User: Which surface does this binder cover? The target is a bacterial CopZ zinc binding domain-containing protein, and the binder is an 81-residue minibinder.

Target: MSDCCSSCCKQTSFPKKHKCPVNGKKYSLVSSSTIKHHIKDPWLWNETSQGYYFCSDPNCEVVYFGQDNSIIKKSSMRTEVGIKENNENSLICYCYGVTQKEAAENPDTRNFIIKETQQQNCACESRNPSGKCCLSDFPKQ

Starting binder: NEEQRQQRQILKSYLRDERQMMNIEMNPEEQQEFNRLEQQMLRLIRQPNLTQEQREQVMDQAQRILLQMRRLQRRIRMRQQ

Predicted starting complex, target first:
């Protein structure tokens, strides 16, 4: 495949992954629209044109960060980010309001979520602070 | 003011998403419950002249209403299985 011409190389897309400034691990893009739905004061957020990323590390205080290494911590979140809480009553599925306890104790609830997600009956991009399907947050076992 | 305008747009977006997801058949009791929750959201959207503390309280209340709507949706869809 030949080199991309000048106009082809001027894509405005952002890097798919970026390192968290605190823990050094790479994480995936999240839209700024998702961030605005979940932070306490979106009207005060200094959004710039850059990639933003969601830190899924349960032991890290960072929730969102930008390419410029700006940080939004758990304390700035309106939505409690369940994977970062040591609380069985925190949510694991935001689309249907399912707690970690419910998902662990009720296979019917877990199976329901799997079916609904496979049928695309969810709005995970806006409802989940990660902007991703909640199934990715479930234990694989 | 501009902060309250942005807050209202976010709240309207929340309600729009929930209305779209609730485009399903509901029995009269389920419809009544959704209507009640919808009216609670509309009441929050219409509040004028909020202080910053009041805006935070509104957003907290909205989060609780959204959770109830999502759990209602879960109950309806599971009944229809």
């Amino acid at each position: 495949m030949s080199d991309c011409c000048s106009s082809c190389c001027k894509q405005t897309s952002f890097p798919k992954k970026h390192k968290c400034p605190v823990n050094g691990k790479k994480y995936s893009l999240v839209s700024s629209s998702t961030i605005k739905h979940h932070i306490k004061d979106p009207w005060l957020w200094n959004e710039t044109s850059q990639g933003y990323y969601f830190c899924s590390d349960p032991n890290c205080e960072v929730v969102y960060f930008g390419q410029d290494n700006s940080i939004i911590k758990k304390s700035s979140m309106r939505t409690e980010v369940g994977i970062k809480e040591n609380n069985e009553n925190s949510l694991i599925c935001y689309c249907y309001g399912v707690t970690q306890k419910e998902a662990a104790e009720n296979p019917d609830t877990r199976n329901f979520i799997i079916k609904e997600t496979q049928q695309q009956n969810c709005a995970c991009e806006s409802r989940n602070p990660s902007g991703k399907c909640c199934l990715s947050d479930f234990p694989k076992q | 003011n501009e902060e309250q305008r942005q807050q209202r747009q976010i709240l309207k977006s929340y309600l729009r998403d929930e209305r779209q997801m609730m485009n399903i058949e509901m029995n009269p009791e389920e419809q009544q419950e959704f209507n009640r929750l919808e009216q609670q959201m509309l009441r929050l959207i219409r509040q004028p002249n909020l202080t910053q503390e009041q805006r935070e309280q509104v957003m907290d209340q909205a989060q609780r209403i959204l959770l109830q709507m999502r759990r209602l949706q879960r109950r309806i869809r599971m009944r229809q299985q």

Reply: It covers a stretch running from the target's H37, P42 and W43, past R78 and the loop around Y96, to F112, with E102, E116 and R127 alongside. Binder helices 1 and 3 make the contacts. Every structure and binding verdict here is computed from a modelled interface, not measured. Each mutant is built on and compared with the incumbent, the best design so far.

User: How does binding shift, if at all, with E3→Q, K12→R and S13→A?

Reply: Predicted binding doesn't shift, so the starting design remains the incumbent. In helix 1, Q3 still lies against target W43 and also reaches L44. Position 12 has no lasting contact either way, and A13 gives up only a graze of target H37.

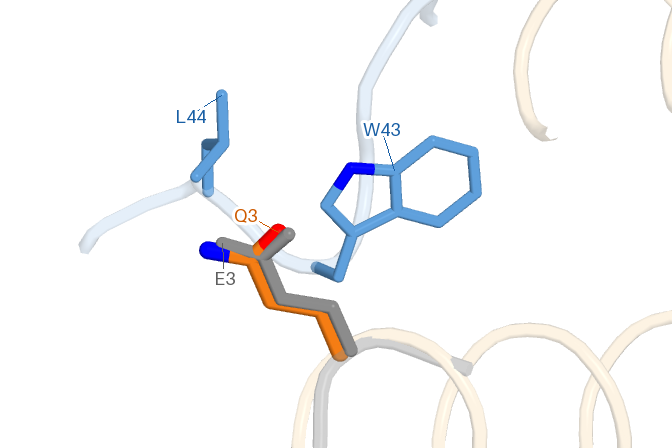
E3→Q beside target W43 and L44, with the old side chain gray, the new one orange and target residues blue. Here and below, any dashes link polar atoms that lie close in one sampled model; a bond that most other predictions lack is treated as absent in the text.

User: Would S13→H with R74→A bind better or worse than the incumbent?

Reply: Worse, by prediction. R74, in helix 3, rests against target Y96, V98 and F112 and forms a salt bridge with E102. Alanine keeps the aromatic neighbours but loses V98 and the bridge, which binder R71 takes over. H13 doesn't engage the target, so the missing arginine is the likelier cause.

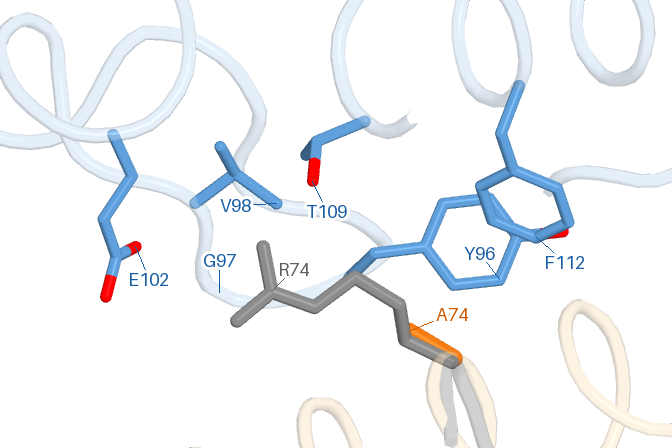
R74→A among target Y96, V98, E102 and F112.

User: Explain what E3→R and I10→L do to binding.

Reply: They leave predicted binding about unchanged. R3 touches target L44 as well as W43, while L10 leaves target P42 and only grazes W43. Position 3 seems to tolerate either charge.

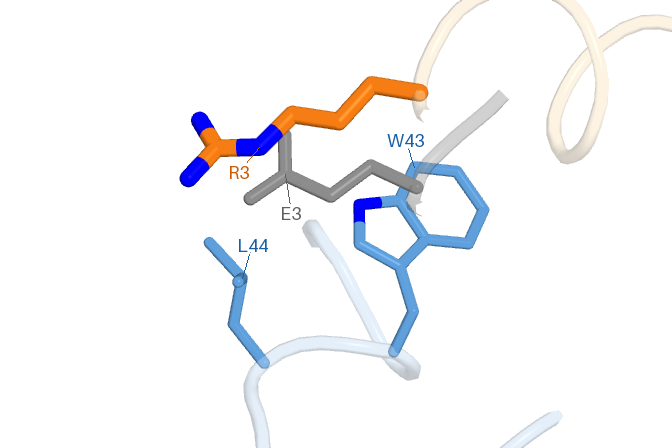
E3→R next to target W43 and L44.

User: If D17→F and R74→T were the only differences, would binding remain the same?

Reply: No, it is predicted to fall sharply. Binder D17 only brushes target S126 and R127, whereas R74 has extensive contacts that a short, neutral threonine is unlikely to reproduce. The mutant cannot be placed reliably on the target, so its own contacts are unknown.

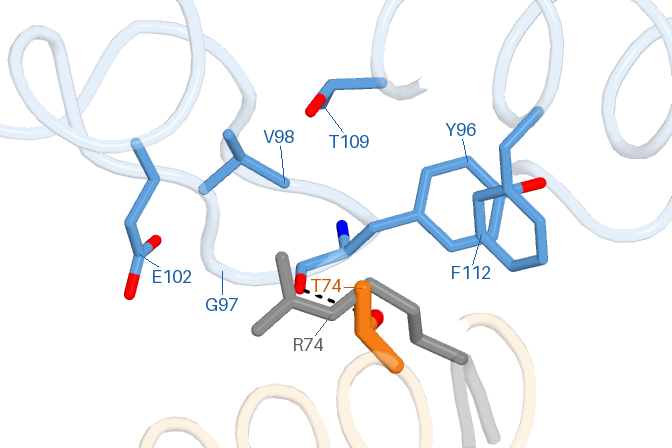
R74→T with target Y96, V98, E102 and F112.

User: Is there any shift with M21→L, L67→Y and R74→V?

Reply: Predicted binding shifts downward. L21 keeps target C122 and R127 and adds N121. Y67, however, trades leucine's fit against target L91 and G97 for a faint touch of G97, and V74 retains only target Y96. The losses along helix 3 probably outweigh the gain.

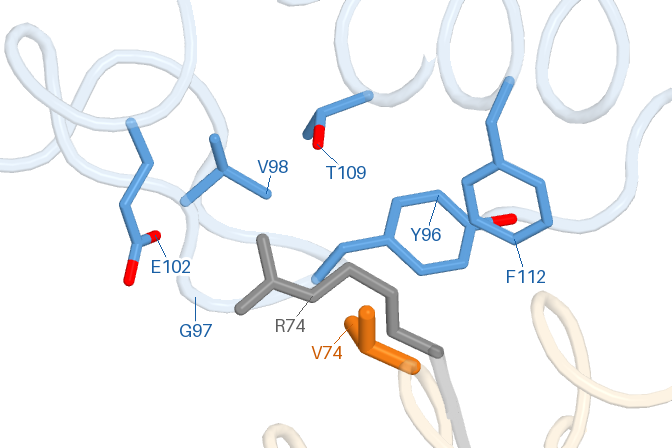
R74→V near target Y96, V98, E102 and F112.

User: Is the mutant with Y14→Q, E56→A and R77→E better or worse?

Reply: Its computed binding is worse. Q14 stays against target H37 but loses tyrosine's hydrogen bonds to that residue's backbone and to target R78. A56 removes an acid from beside target D41. E77 replaces a salt bridge to target E116 with like charges and loses target Y96 and N121, a plausible source of the decline.

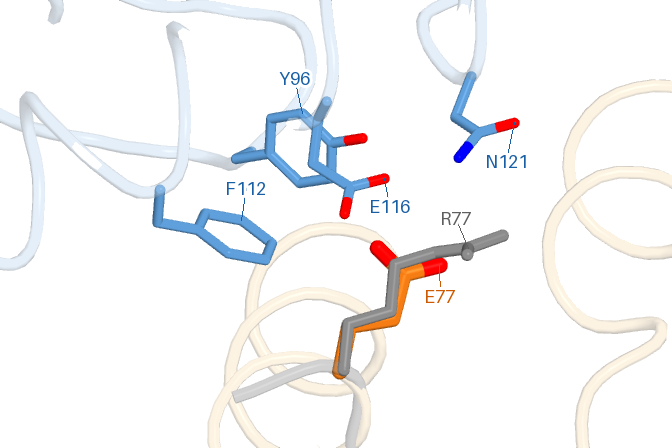
R77→E among target Y96, F112, E116 and N121.

User: What do Q7→M and R70→H do?

Reply: They enhance predicted binding, and this mutant becomes the incumbent. M7 lies against target W43, as glutamine does. H70 preserves the hydrogen bond to the target's Y94 backbone and the contacts with C95, Y96 and R127. Where arginine puts a positive charge beside target R127, the mostly neutral histidine hydrogen-bonds to it. That relief may explain the gain, though neither mutation is tested alone.

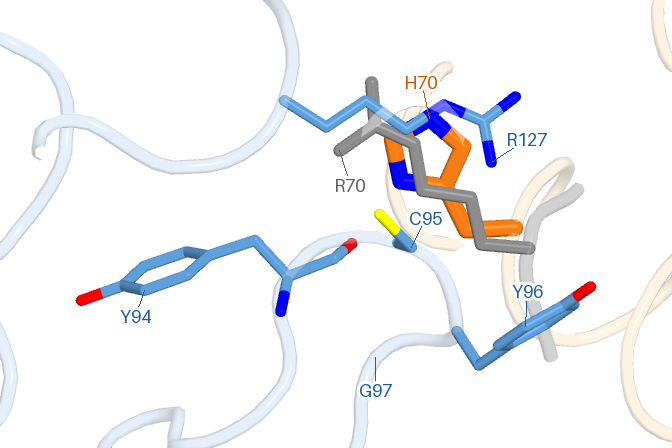
R70→H beside target Y94, C95, Y96 and R127.

User: With Q6→I and M59→V added, would binding stay the same?

Reply: No, it is expected to decrease. Both positions still touch target W43, and V59 still touches target R78, so their contacts don't explain it. Elsewhere, binder Q63 and R74 lose hydrogen bonds to the target backbone.

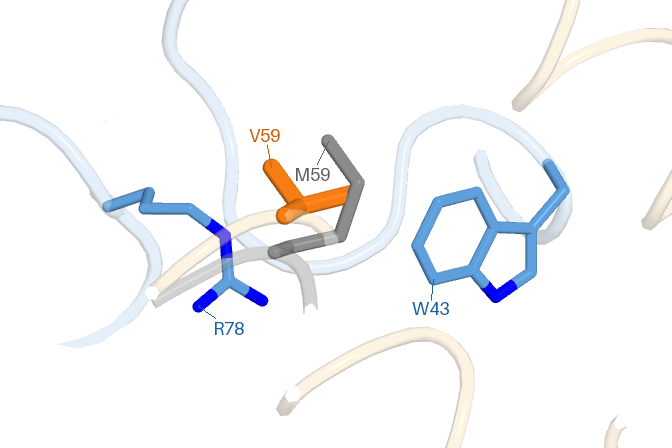
M59→V with target W43 and R78.

User: How does binding move, if at all, with Y14→K and M59→Q?

Reply: It stays level in the prediction, and the incumbent stands. K14 keeps the hydrogen bond to the target's H37 backbone without tyrosine's packing. Q59 leaves target W43 but hydrogen-bonds to target R78, which also gains a salt bridge from binder E56. Polar gains may offset the lost packing.

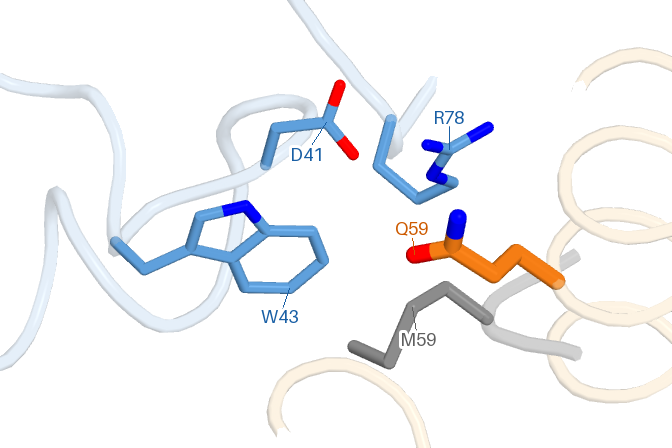
M59→Q near target D41, W43 and R78.

User: Would M7→A, M22→A and Q73→R bind better or worse?

Reply: Neither; predicted binding is about the same. Even alanine at 7 reaches target W43, and position 22 stays out of the interface. R73 swaps a hydrogen bond to target R127 for one to the C95 backbone, bringing like charge near R127. That M7 seems dispensable points toward H70 for the earlier gain.

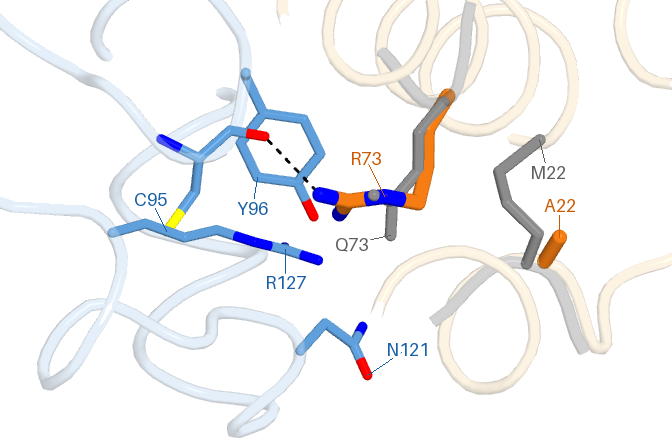
Q73→R and M22→A with target C95, Y96, N121 and R127.

User: Explain the effect of D17→L and R71→T.

Reply: They severely impair predicted binding. Position 17 has no stable contact before or after. R71 hydrogen-bonds to the target's G97 backbone, while the shorter T71 bonds to that of Y96. The binder shifts, and its residues 6, 7 and 10 come away from target W43 and P42. R71 may therefore help set the binder's position, though L17 could contribute.

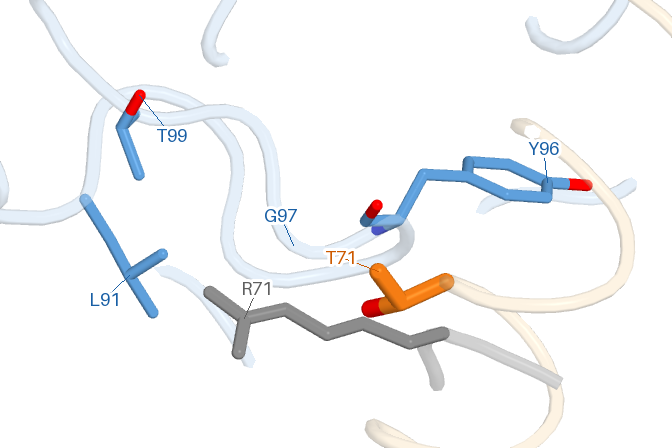
R71→T beside target L91, Y96, G97 and T99.

User: Would binding hold steady with only E3→S, Q63→L and R77→E changed?

Reply: No, modelled binding decreases. S3 keeps target W43, but leucine cannot make Q63's hydrogen bonds to target T79 and the R78 backbone. E77 gains a hydrogen bond to target Y96 yet again sets an acid against E116. Either helix 3 mutation could be responsible.

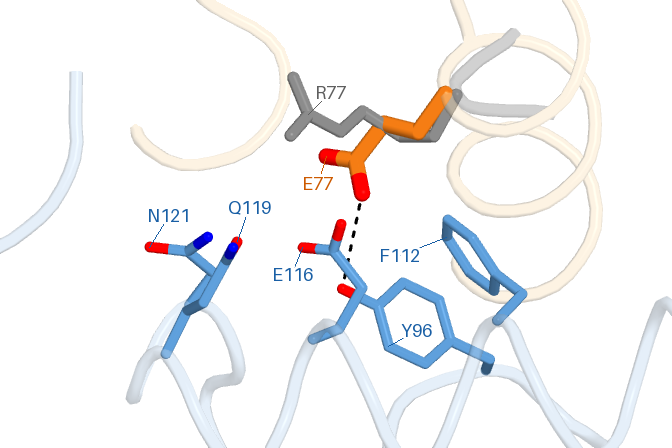
R77→E with target Y96, F112, E116 and Q119.

User: What shift, if any, comes with Q6→Y, D17→Y and R74→N?

Reply: A large downward one is predicted, with no trustworthy placement of the binder to explain it. The incumbent's Q6 touches target W43, and its D17 has no regular partner. Asparagine lacks the reach and charge that R74 brings to target Y96, F112 and E102, although the bulky tyrosines may also interfere.

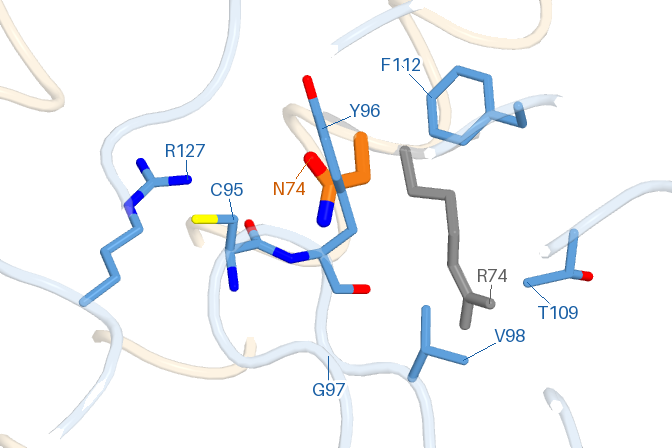
R74→N laid onto the incumbent's pose, near target Y96, V98 and F112.

User: Do R55→E, R77→E and Q81→I make a better or worse binder?

Reply: Worse, as computed. E55 retains little of arginine's contact with target W43, while the terminal I81 meets target F112 as glutamine does. E77 again forfeits the salt bridge to target E116. Three declines sharing this charge reversal suggest that it matters.

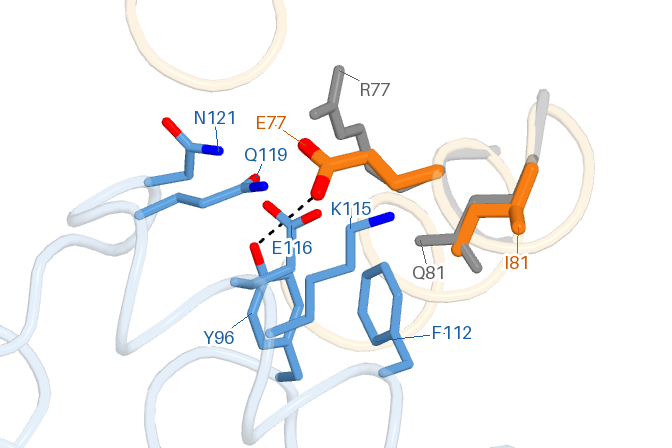
R77→E and Q81→I near target Y96, F112, K115 and E116.

User: What do H70→W, R74→Y and R77→T do to binding?

Reply: They greatly impair it in the prediction. W70 still touches target Y94, Y96 and R127 but loses histidine's hydrogen bonds. Y74 keeps target Y96, V98 and F112, and T77 keeps F112, yet the salt bridges to target E102 and E116 vanish. Packing alone apparently cannot replace these polar interactions.

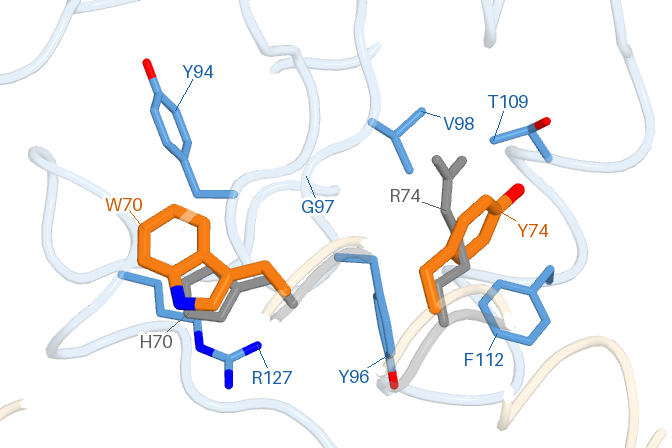
H70→W and R74→Y among target Y94, Y96, F112 and R127.

User: If only Q52→M, L67→V and R71→E differed, would binding be the same?

Reply: No, it is predicted to drop. All three positions disengage: M52 loses the hydrogen bond to target D41, V67 a light touch on target L91 and G97, and E71 its hold on G97. Glutamate cannot donate a hydrogen bond to a backbone carbonyl as arginine can, which may be part of the cost.

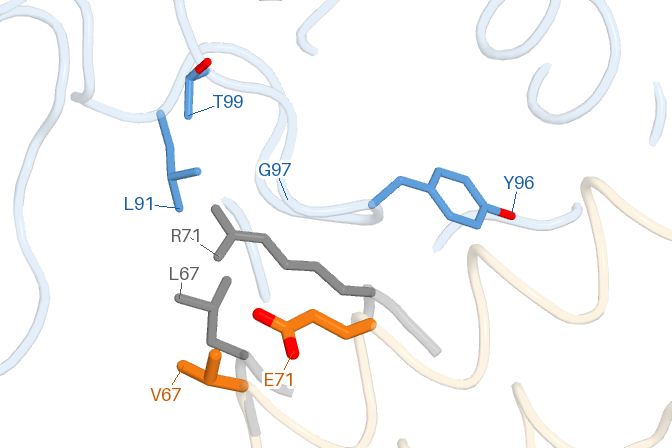
R71→E and L67→V beside target L91, Y96, G97 and T99.

User: How does binding shift, if at all, with I10→L, Y14→M and Q52→N?

Reply: Predicted binding shifts strongly upward, making this the incumbent. L10 keeps target P42, and M14 rests against target H37 without tyrosine's hydrogen bond. N52, one methylene shorter than glutamine, hydrogen-bonds to target W43 as well as D41, and binder L67 settles against target G97. The shorter amide is an appealing explanation, but no mutation is isolated, and some polar contacts with target R78 are lost.

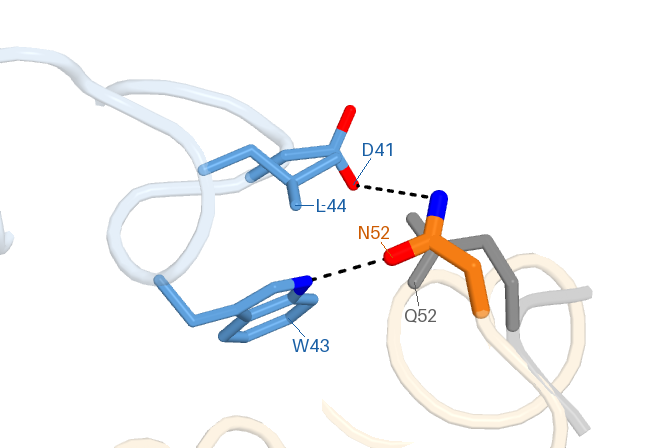
Q52→N next to target D41, W43 and L44.

User: Would L10→F with Q73→R bind better or worse than that incumbent?

Reply: Worse, by prediction. F10 reaches beyond target P42 to W43 and R78, while binder N52 loses its hydrogen bonds and binder R55 leaves W43, suggesting that the ring crowds this patch. R73 again puts like charge by target R127, but it is tolerated in an earlier mutant, so F10 is the stronger suspect.

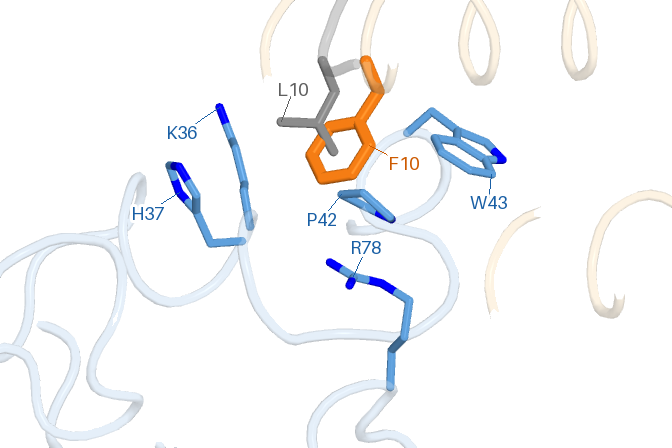
L10→F among target H37, P42, W43 and R78.

User: Which design is best overall?

Reply: The one carrying Q7→M, I10→L, Y14→M, Q52→N and R70→H. It is predicted to bind far better than the start, and its interface is modelled with confidence.

Final binder: NEEQRQMRQLLKSMLRDERQMMNIEMNPEEQQEFNRLEQQMLRLIRQPNLTNEQREQVMDQAQRILLQMHRLQRRIRMRQQ

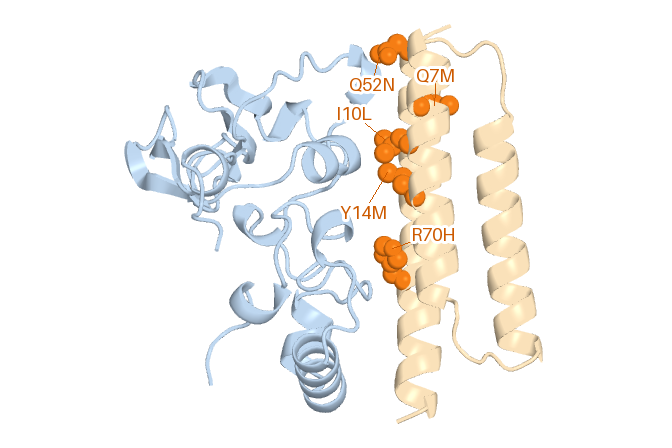
The final complex, with the target pale blue, the binder pale orange and side chains that differ from the start as orange spheres.

User: What does this target want from a binder?

Reply: The predictions favor arginines along binder helix 3: R71 at the target's G97 backbone, R74 across target Y96, V98 and F112 to E102, and R77 paired with target E116. Beside the positive target R127, they favor a mostly neutral hydrogen-bonding residue, H70. Binder L67 adds nonpolar contact with target L91 and G97, and Q63 a hydrogen bond to target T79.

At the other end, they favor a short amide at binder 52 for target D41 and W43, with moderate nonpolar side chains at 10 and 14 for target P42 and H37. Binder positions 3, 7, 12 and 22 look permissive.

Because the mutations come in groups, these preferences are inferred. The predictions argue against replacing binder R74 or R71, placing an acid at 77, or putting a large aromatic at 10 or 70.